Scientist: The starting design is a 93-residue minibinder against a type 11 methyltransferase.

The target sequence is: MSSSIIKAYRKYADNYDFAVKLYRLLGIKIGKYRKMTVNSLELSKGDTVVELGCGTGLNFSLILDKIGEEGKLIGVDITDKMLDQAKKRVNGRRWKNVELVESDFAKYQFPQKLDGIFATGALQYSIQYDKIIKQGHDALKPNKKFAIMDFKMSQGPAKIFAPLIIFFTKPFGANEEYLKRTAWKSIEKYFEKTSYREGWGGFLYLSVGTKV

The binder starts as: DDDDDEYIDEAIDFLEDMLDSGNFHIAAALMAILSAIIDLLYDNDDPNDSDDSGRRRRRVGRRLLRLLRRYLRGEISDFEDFLREAIRILRRA

Computed backbone of the complex, before any changes:
């Protein structure tokens, strides 16, 4: 997890317990959307899947339950400290079929014939997300999916709360410019069959592309 | 899938803990309440939720939104009173 989270806790130093409790509370909501994203890939035993921005490996159990020991999960993250934690998780769970790759997403060369690609709260950190999505599309087998869960500026009634939302998300890098990024439009641009849904009042989206 | 009510139940516990402790973290309470409002009013897209349950959730969300607006406008000056009313409203969901 990034240093921005540590900075958020320092802001609440005189009531540190409730800042930590808030984080756990909000994590319940985000965790539901992470699960929806993994489920949207419709994975099967033996599948090979890439996670862009795997962080400390919070999604690994969900994926591995679906692809089984004969499958392969490749976790990509730019941050060596995140991957160190992910490696500890992999070793502690004795998973033999997880590969961890330290790479900038824009420089990462996808293996070919993938069964799934996904990113949760990560892909829009790269301003080159359009290129990355194009390359992911080309790497997928027919009928396989690229799924993105990320954050956006709400266009619905909840947008009146945007200043408060940004106040809490800005230390984690999700500022106004980030929330204006439109990676779902790149999914719609390159994939033949797509779906789109919103959550959290329109501040979160799930975009899924299926290669035909 | 997991029920949206899990967040609401945990938010109530969070606010009650804050109230009982006497250690009031205003920004954290506001964020927890805002996320509950969003759940109740704007994220209720279950197609099977057209019955009285869905109507109750929306009613609770609207009351909570009105309470939040009153607090932010300074019409409720006591933060503890605000928390107690927010909890009372949330328990109706």
């Amino acid at each position: 997890m990034s240093s921005s989270i540590i900075k958020a806790y320092r802001k609440y130093a005189d009531n540190y317990d409730f800042a930590v409790k808030l984080y756990r509370l909000l994590g319940i909501k985000i965790g539901k959307y992470r699960k929806m994203t993994v489920n949207s890939l419709e994975l099967s035993k033996g599948d090979t899947v890439v996670e862009l921005g795997c962080g400390t490996g919070l999604n690994f159990s969900l994926i591995l339950d679906k692809i089984g020991e004969e499958g392969k999960l490749i976790g990509v993250d730019i941050t060596d400290k995140m991957l160190d934690q992910a490696k500890k998780r992999v070793n502690g769970r004795r998973w033999k079929n997880v590969e961890l790759v330290e790479s900038d997403f824009a420089k990462y060369q996808f293996p070919q014939k993938l069964d799934g690609i996904f990113a949760t709260g990560a892909l829009q950190y790269s301003i080159q997300y359009d290129k990355i999505i194009k390359q992911g599309h080309d790497a997928l087998k027919p009928n396989k999916k690229f799924a993105i869960m990320d954050f956006k500026m709400s266009q619905g009634p909840a947008k009146i709360f945007a200043p408060l939302i940004i106040f809490f998300t800005k230390p984690f890098g999700a500022n106004e410019e980030y929330l204006k990024r439109t990676a779902w439009k790149s999914i719609e641009k390159y994939f033949e069959k797509t779906s789109y849904r919103e959550g959290w009042g329109g501040f979160l989206y799930l975009s899924v592309g299926t290669k035909v | 899938d997991d029920d949206d009510d899990e967040y609401i139940d945990e938010a109530i516990d969070f606010l009650e803990d804050m109230l009982d402790s006497g250690n009031f973290h205003i920004a954290a309470a506001l964020m927890a309440i805002l996320s509950a409002i969003i759940d109740l009013l704007y994220d209720n897209d279950d197609p099977n939720d057209s019955d009285d349950s869905g109507r109750r959730r929306r009613r609770v969300g609207r009351r909570l939104l009105r309470l939040l607006r009153r607090y932010l406008r300074g019409e409720i000056s006591d933060f503890e009173d605000f928390l107690r009313e927010a909890i009372r409203i949330l328990r109706r969901a």

How does it sit?

Colleague: Mainly on its first two helices. In helix 1, F14 lies against target F18, K21, L22 and L25, and D17 pairs with target K21. In helix 2, M31 and L34 cover a hydrophobic patch including target F161, L164 and F168, while S35 hydrogen-bonds to target W200. Structures and effects on binding alike are computed here, with nothing measured.

Scientist: What do the binder mutations D1E, L30F and M31Y do?

Colleague: They are predicted to weaken binding greatly. No reliable pose emerges. M31 sat among target L22, L26, I165, F168 and W200, where a rigid tyrosine with a polar tip may fit badly, though the mutations cannot be separated.

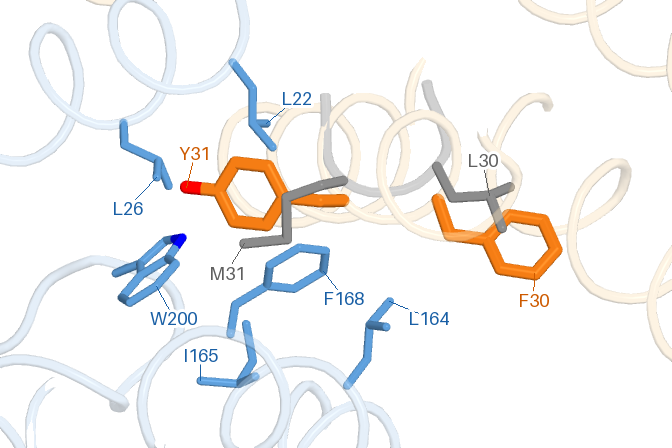
M31Y and L30F near target L22, L164 and F168, with old side chains gray, new ones orange and target residues blue. The close-ups each come from a single predicted structure, whose polar contacts are dashed; the text follows the consensus of the predictions, so the two can differ.

Scientist: And L34A with I37V, in helix 2?

Colleague: That variant is expected to be a much stronger binder and becomes the incumbent. A34 keeps target F161 but gives up target L164, which binder L30 picks up. V37 touches target F161, whereas I37 had no stable partner. Smaller side chains may let the helix settle closer.

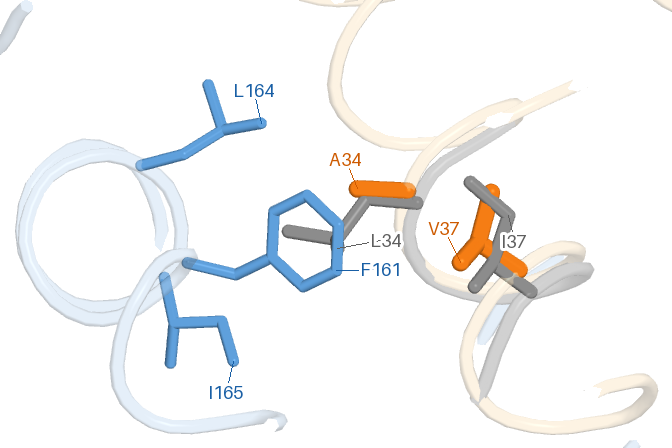
L34A and I37V beside target F161, L164 and I165.

Scientist: On that background, what about A28S, L65S and L68Y?

Colleague: Predicted binding is about unchanged, so the incumbent stays. S28 touches target L22 as alanine did. In helix 3, S65 gives up a marginal contact, and Y68 adds target L164 to its contact with target F161.

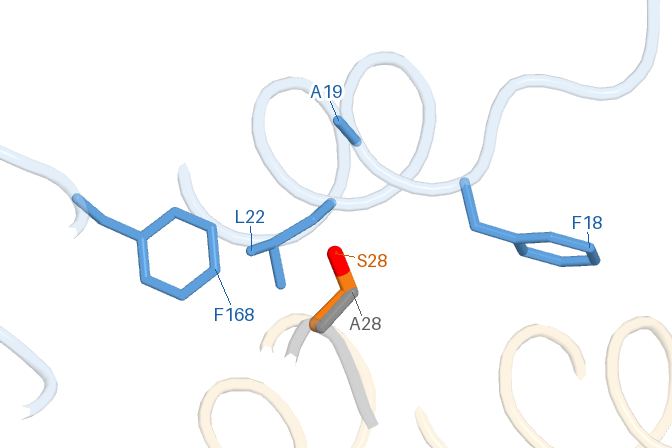
A28S near target F18, A19 and L22.

Scientist: How do F14W, S35V and D43Q fare?

Colleague: They are expected to hurt badly. W14 loses target F18, V35 cannot hydrogen-bond to target W200, and Q43 bonds to target Y33 without the aspartate's hold on the backbone of target W200 and G201. Any of these losses could contribute.

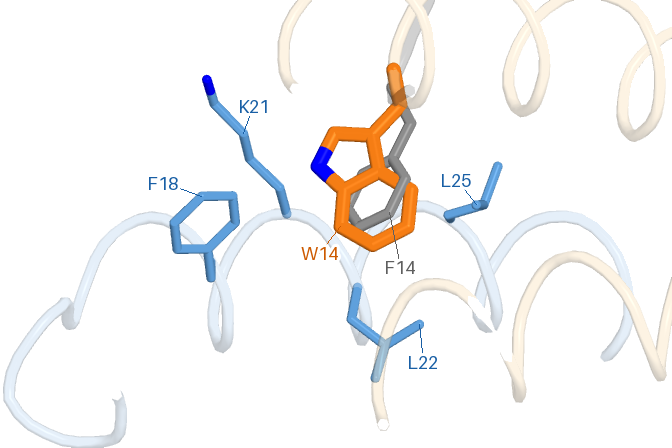
F14W among target F18, K21, L22 and L25.

Scientist: Take D4N, M31F and L65F.

Colleague: The prediction is a far weaker binder. N4 reduces a salt bridge with target K32 to a hydrogen bond. F31 trades target L22 for target L26 and W200, and F65 rests on target I160 and F161. Both aromatics tried at position 31 come in poorer variants, suggesting that methionine's flexibility suits the pocket.

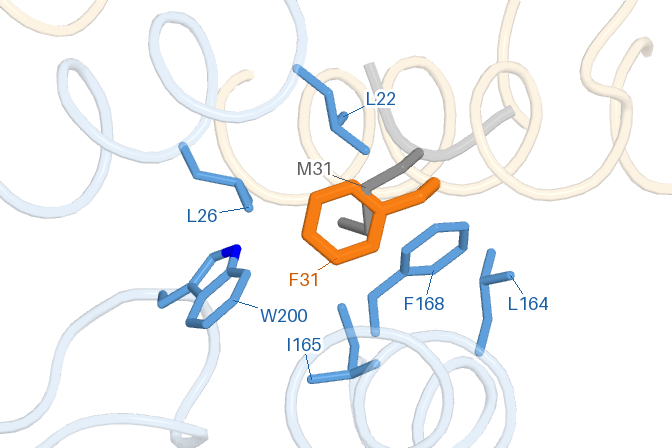
M31F amid target L22, L26, F168 and W200.

Scientist: What happens with H25L and A27I?

Colleague: Binding is predicted to weaken sharply, and the pose becomes uncertain. Loop residue H25 lay against target F18, and A27 against target F167 and F168. Losing the flat ring or crowding the start of helix 2 might be responsible.

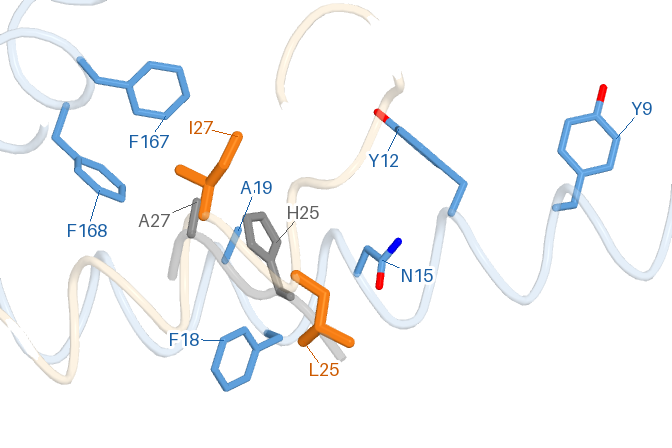
A27I and H25L near target F18, F167 and F168.

Scientist: And A11F, S35D and R69F?

Colleague: These are expected to hurt considerably. F11 leaves target L25 and only grazes target I160, and binder F14 loses target L25 too. D35 keeps the bond to target W200 and gains a salt bridge with target K29, while position 69 stays out of contact. Disturbed helix 1 packing may outweigh that gain.

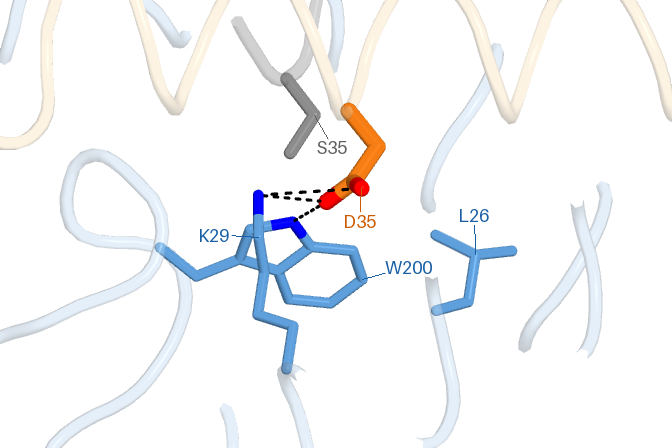
S35D beside target L26, K29 and W200.

Scientist: What comes of Y7E, H25Q and L30V?

Colleague: A much weaker binder is expected, with no dependable pose. Y7 covered target L25 and K29, H25 target F18, and L30 target L164. Each replacement offers less ring or hydrocarbon surface, a plausible cause.

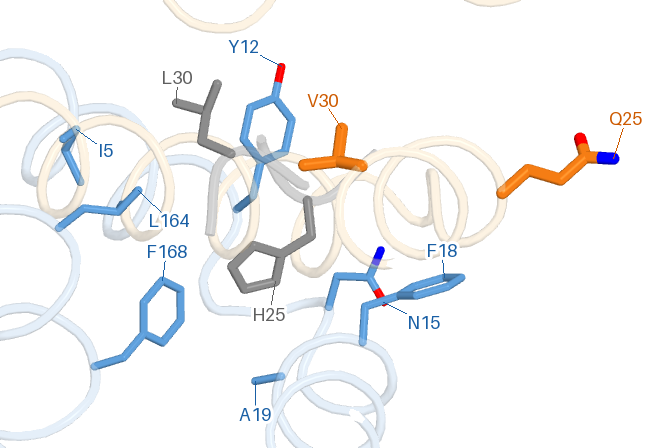
H25Q and L30V near target F18 and L164, with the variant laid onto the earlier design's pose.

Scientist: Suppose F14W and S35V come with R69W.

Colleague: That is predicted to weaken binding substantially. W14 again loses target F18, and V35 swaps the hydrogen bond to target W200 for nonpolar contact. W69 has no lasting partner. With binder D43 retained this time, suspicion falls on the shared pair.

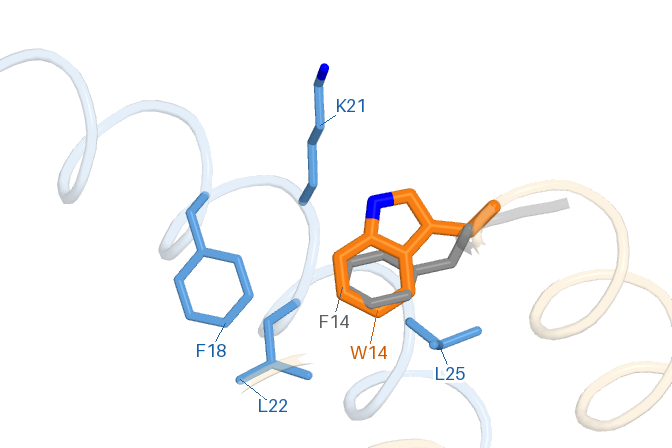
F14W alongside target F18, K21, L22 and L25.

Scientist: What about H25F, A27P and L68Y?

Colleague: They are predicted to strengthen binding, and this variant becomes the incumbent. F25 spreads over target N15, F18 and A19, where histidine touched only F18. P27 keeps target F167 and F168, and proline often suits the start of a helix. Y68 again adds target L164, but it appeared earlier without a net gain, so the other two look likelier contributors.

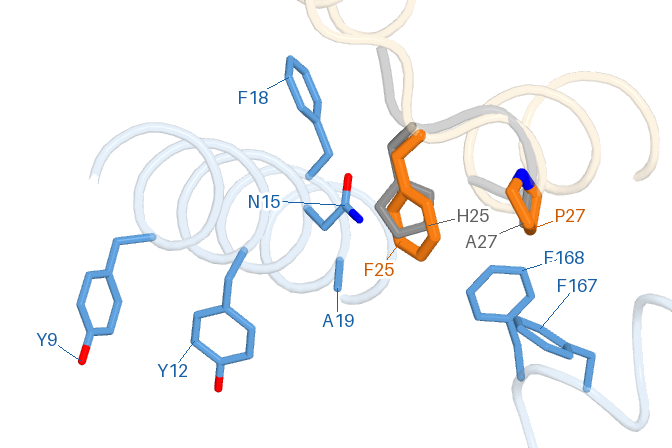
H25F and A27P near target N15, F18, F167 and F168.

Scientist: From there, how do D17E, N23R and S77D compare?

Colleague: No real change is expected, and the incumbent holds. Binder E17 keeps the salt bridge to target K21 but lies near target D17. R23 replaces a hydrogen bond to target D14 with salt bridges to target D14 and D17, yet approaches target K21. Attraction and repulsion may cancel. Position 77 stays off the interface.

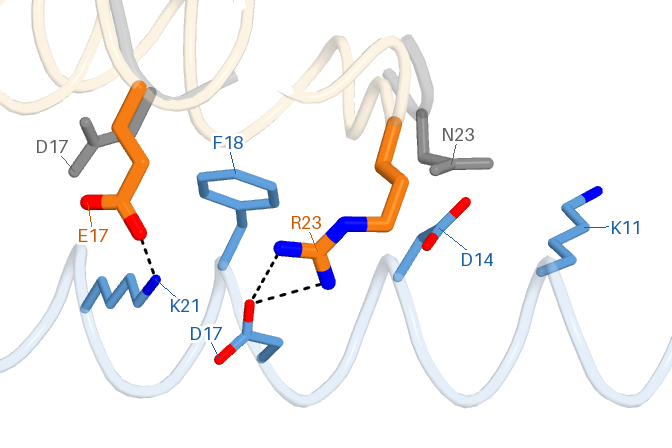
N23R and D17E near target D14, D17 and K21.

Scientist: And A11E, F25M and A28M?

Colleague: The variant is expected to be a far weaker binder. The pose shifts. E11 loses target L25, M25 retains only target N15, and M28 moves from target L22 to target A19 and F168. Charge against a leucine, a lost ring and added bulk could each unseat it.

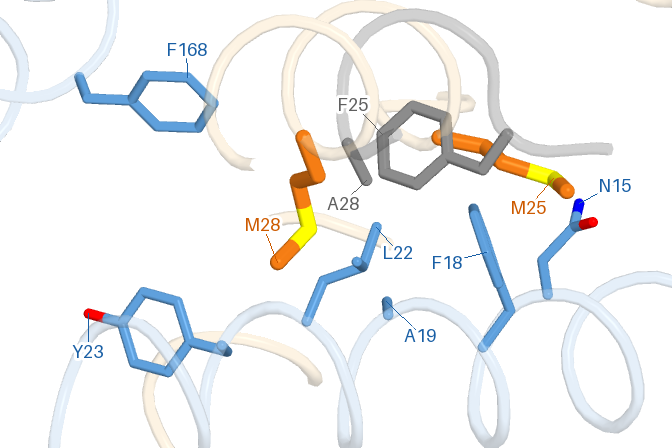
F25M and A28M near target N15, F18, A19 and L22.

Scientist: What does N23R do alongside L72M?

Colleague: Predicted binding stays about level. R23 trades the bond to target D14 for a salt bridge with target D17 and contact with target F18. Neither residue at position 72 engages the target.

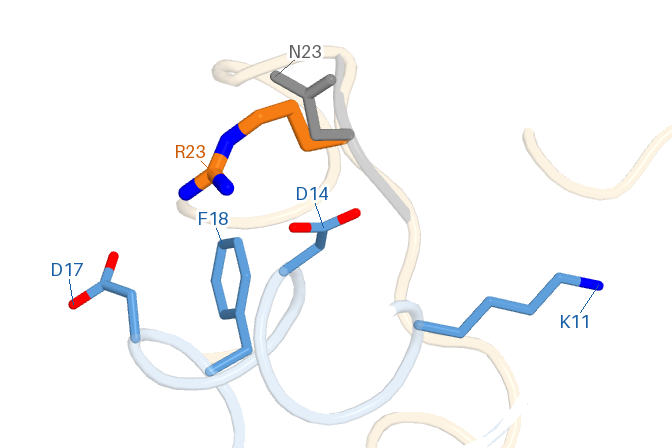
N23R near target D14, D17 and F18.

Scientist: And A11I, D17E and N23R together?

Colleague: They are expected neither to help nor to hurt. I11 touches target L25 as alanine did, so some extra hydrocarbon seems acceptable. Binder E17 still pairs with target K21, and R23 again exchanges target D14 for target D17.

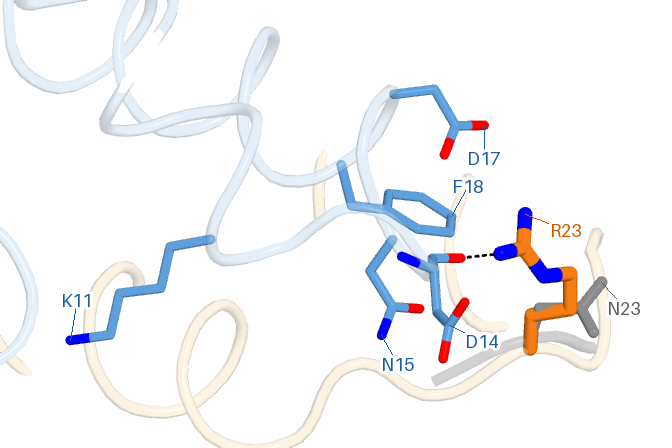
N23R beside target K11, D14 and D17.

Scientist: How about D5E, D17E and S21T?

Colleague: The prediction is much the same binding. E5 finds no partner, E17 preserves its salt bridge, and T21 only brushes target F18, which serine rested against. The binder's acidic tip gains salt bridges to target K29 and K32 without evident benefit, perhaps because they are exposed to water.

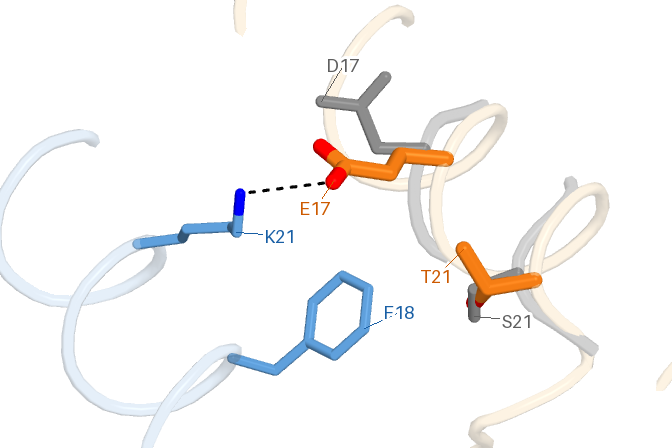
D17E and S21T beside target F18 and K21.

Scientist: What follows from Y7M, L30I and Y42F?

Colleague: Binding is predicted to weaken markedly. M7 keeps target L25 but loses target K29. I30 still meets target L164, and F42 adds target F161 to the tyrosine's contacts with target P157 and A158. Binder F14 slips off target L25, and P27 off target F167, but the contacts do not clearly explain so large a drop.

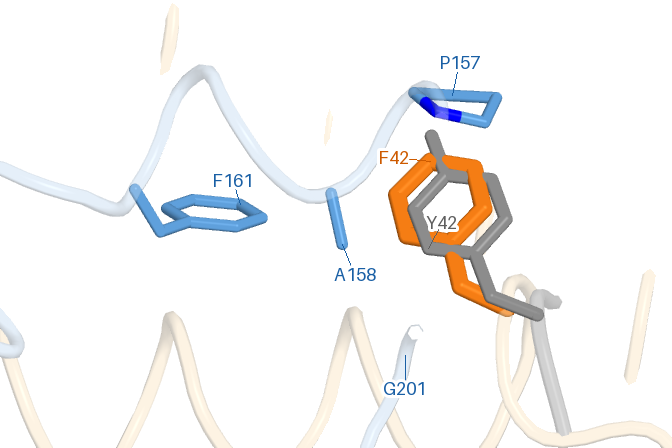
Y42F near target P157, A158 and F161.

Scientist: And A11I with D17E?

Colleague: Expected binding is essentially unchanged. I11 stays on target L25, and E17 keeps target F18 and K21. Binder Y7 takes over target I28 from binder E6 and E10, apparently an even exchange.

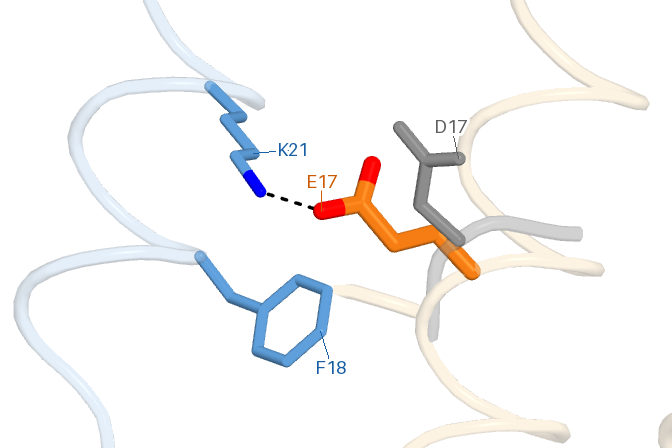
D17E next to target F18 and K21.

Scientist: Which design comes out best overall?

Colleague: The incumbent carrying H25F, A27P, L34A, I37V and L68Y. It has a confidently modelled interface and is predicted to bind much more strongly than the start.

Its sequence is: DDDDDEYIDEAIDFLEDMLDSGNFFIPAALMAIASAVIDLLYDNDDPNDSDDSGRRRRRVGRRLLRLYRRYLRGEISDFEDFLREAIRILRRA

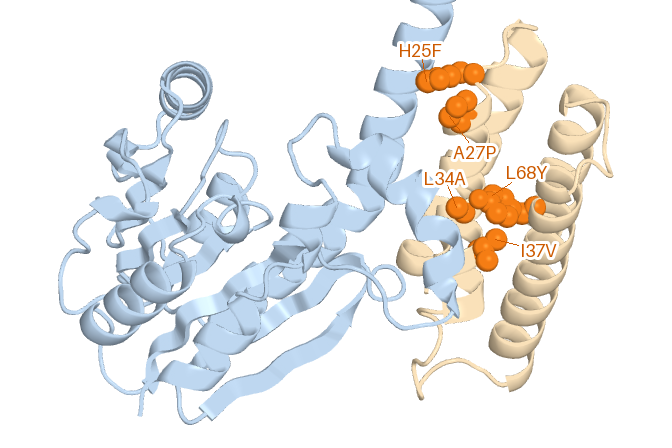
The final complex, with the target pale blue, the binder pale orange and side chains differing from the start as orange spheres.

Scientist: So what does this target want from a binder?

Colleague: The predictions favor closely fitted hydrophobic surfaces, though the mutations came in groups, so each preference is an inference. Binder F14 and F25 provide rings around target F18, with Y7 and a nonpolar position 11, alanine or isoleucine, on target L25. Helix 2 favors compact P27 against target F167 and F168, a small residue at 28, L30 on target L164, flexible M31 in the pocket, and small A34 and V37 against target F161. Around these, keep an acid at 17 for target K21, and S35 and D43 for hydrogen bonds at target W200.

The predictions argue against aromatics at 11 or 31, charge at 11, tryptophan at 14, losing the ring at 7 or 25, and replacing L30 or S35. Extra salt bridges at the rim bring no predicted gain.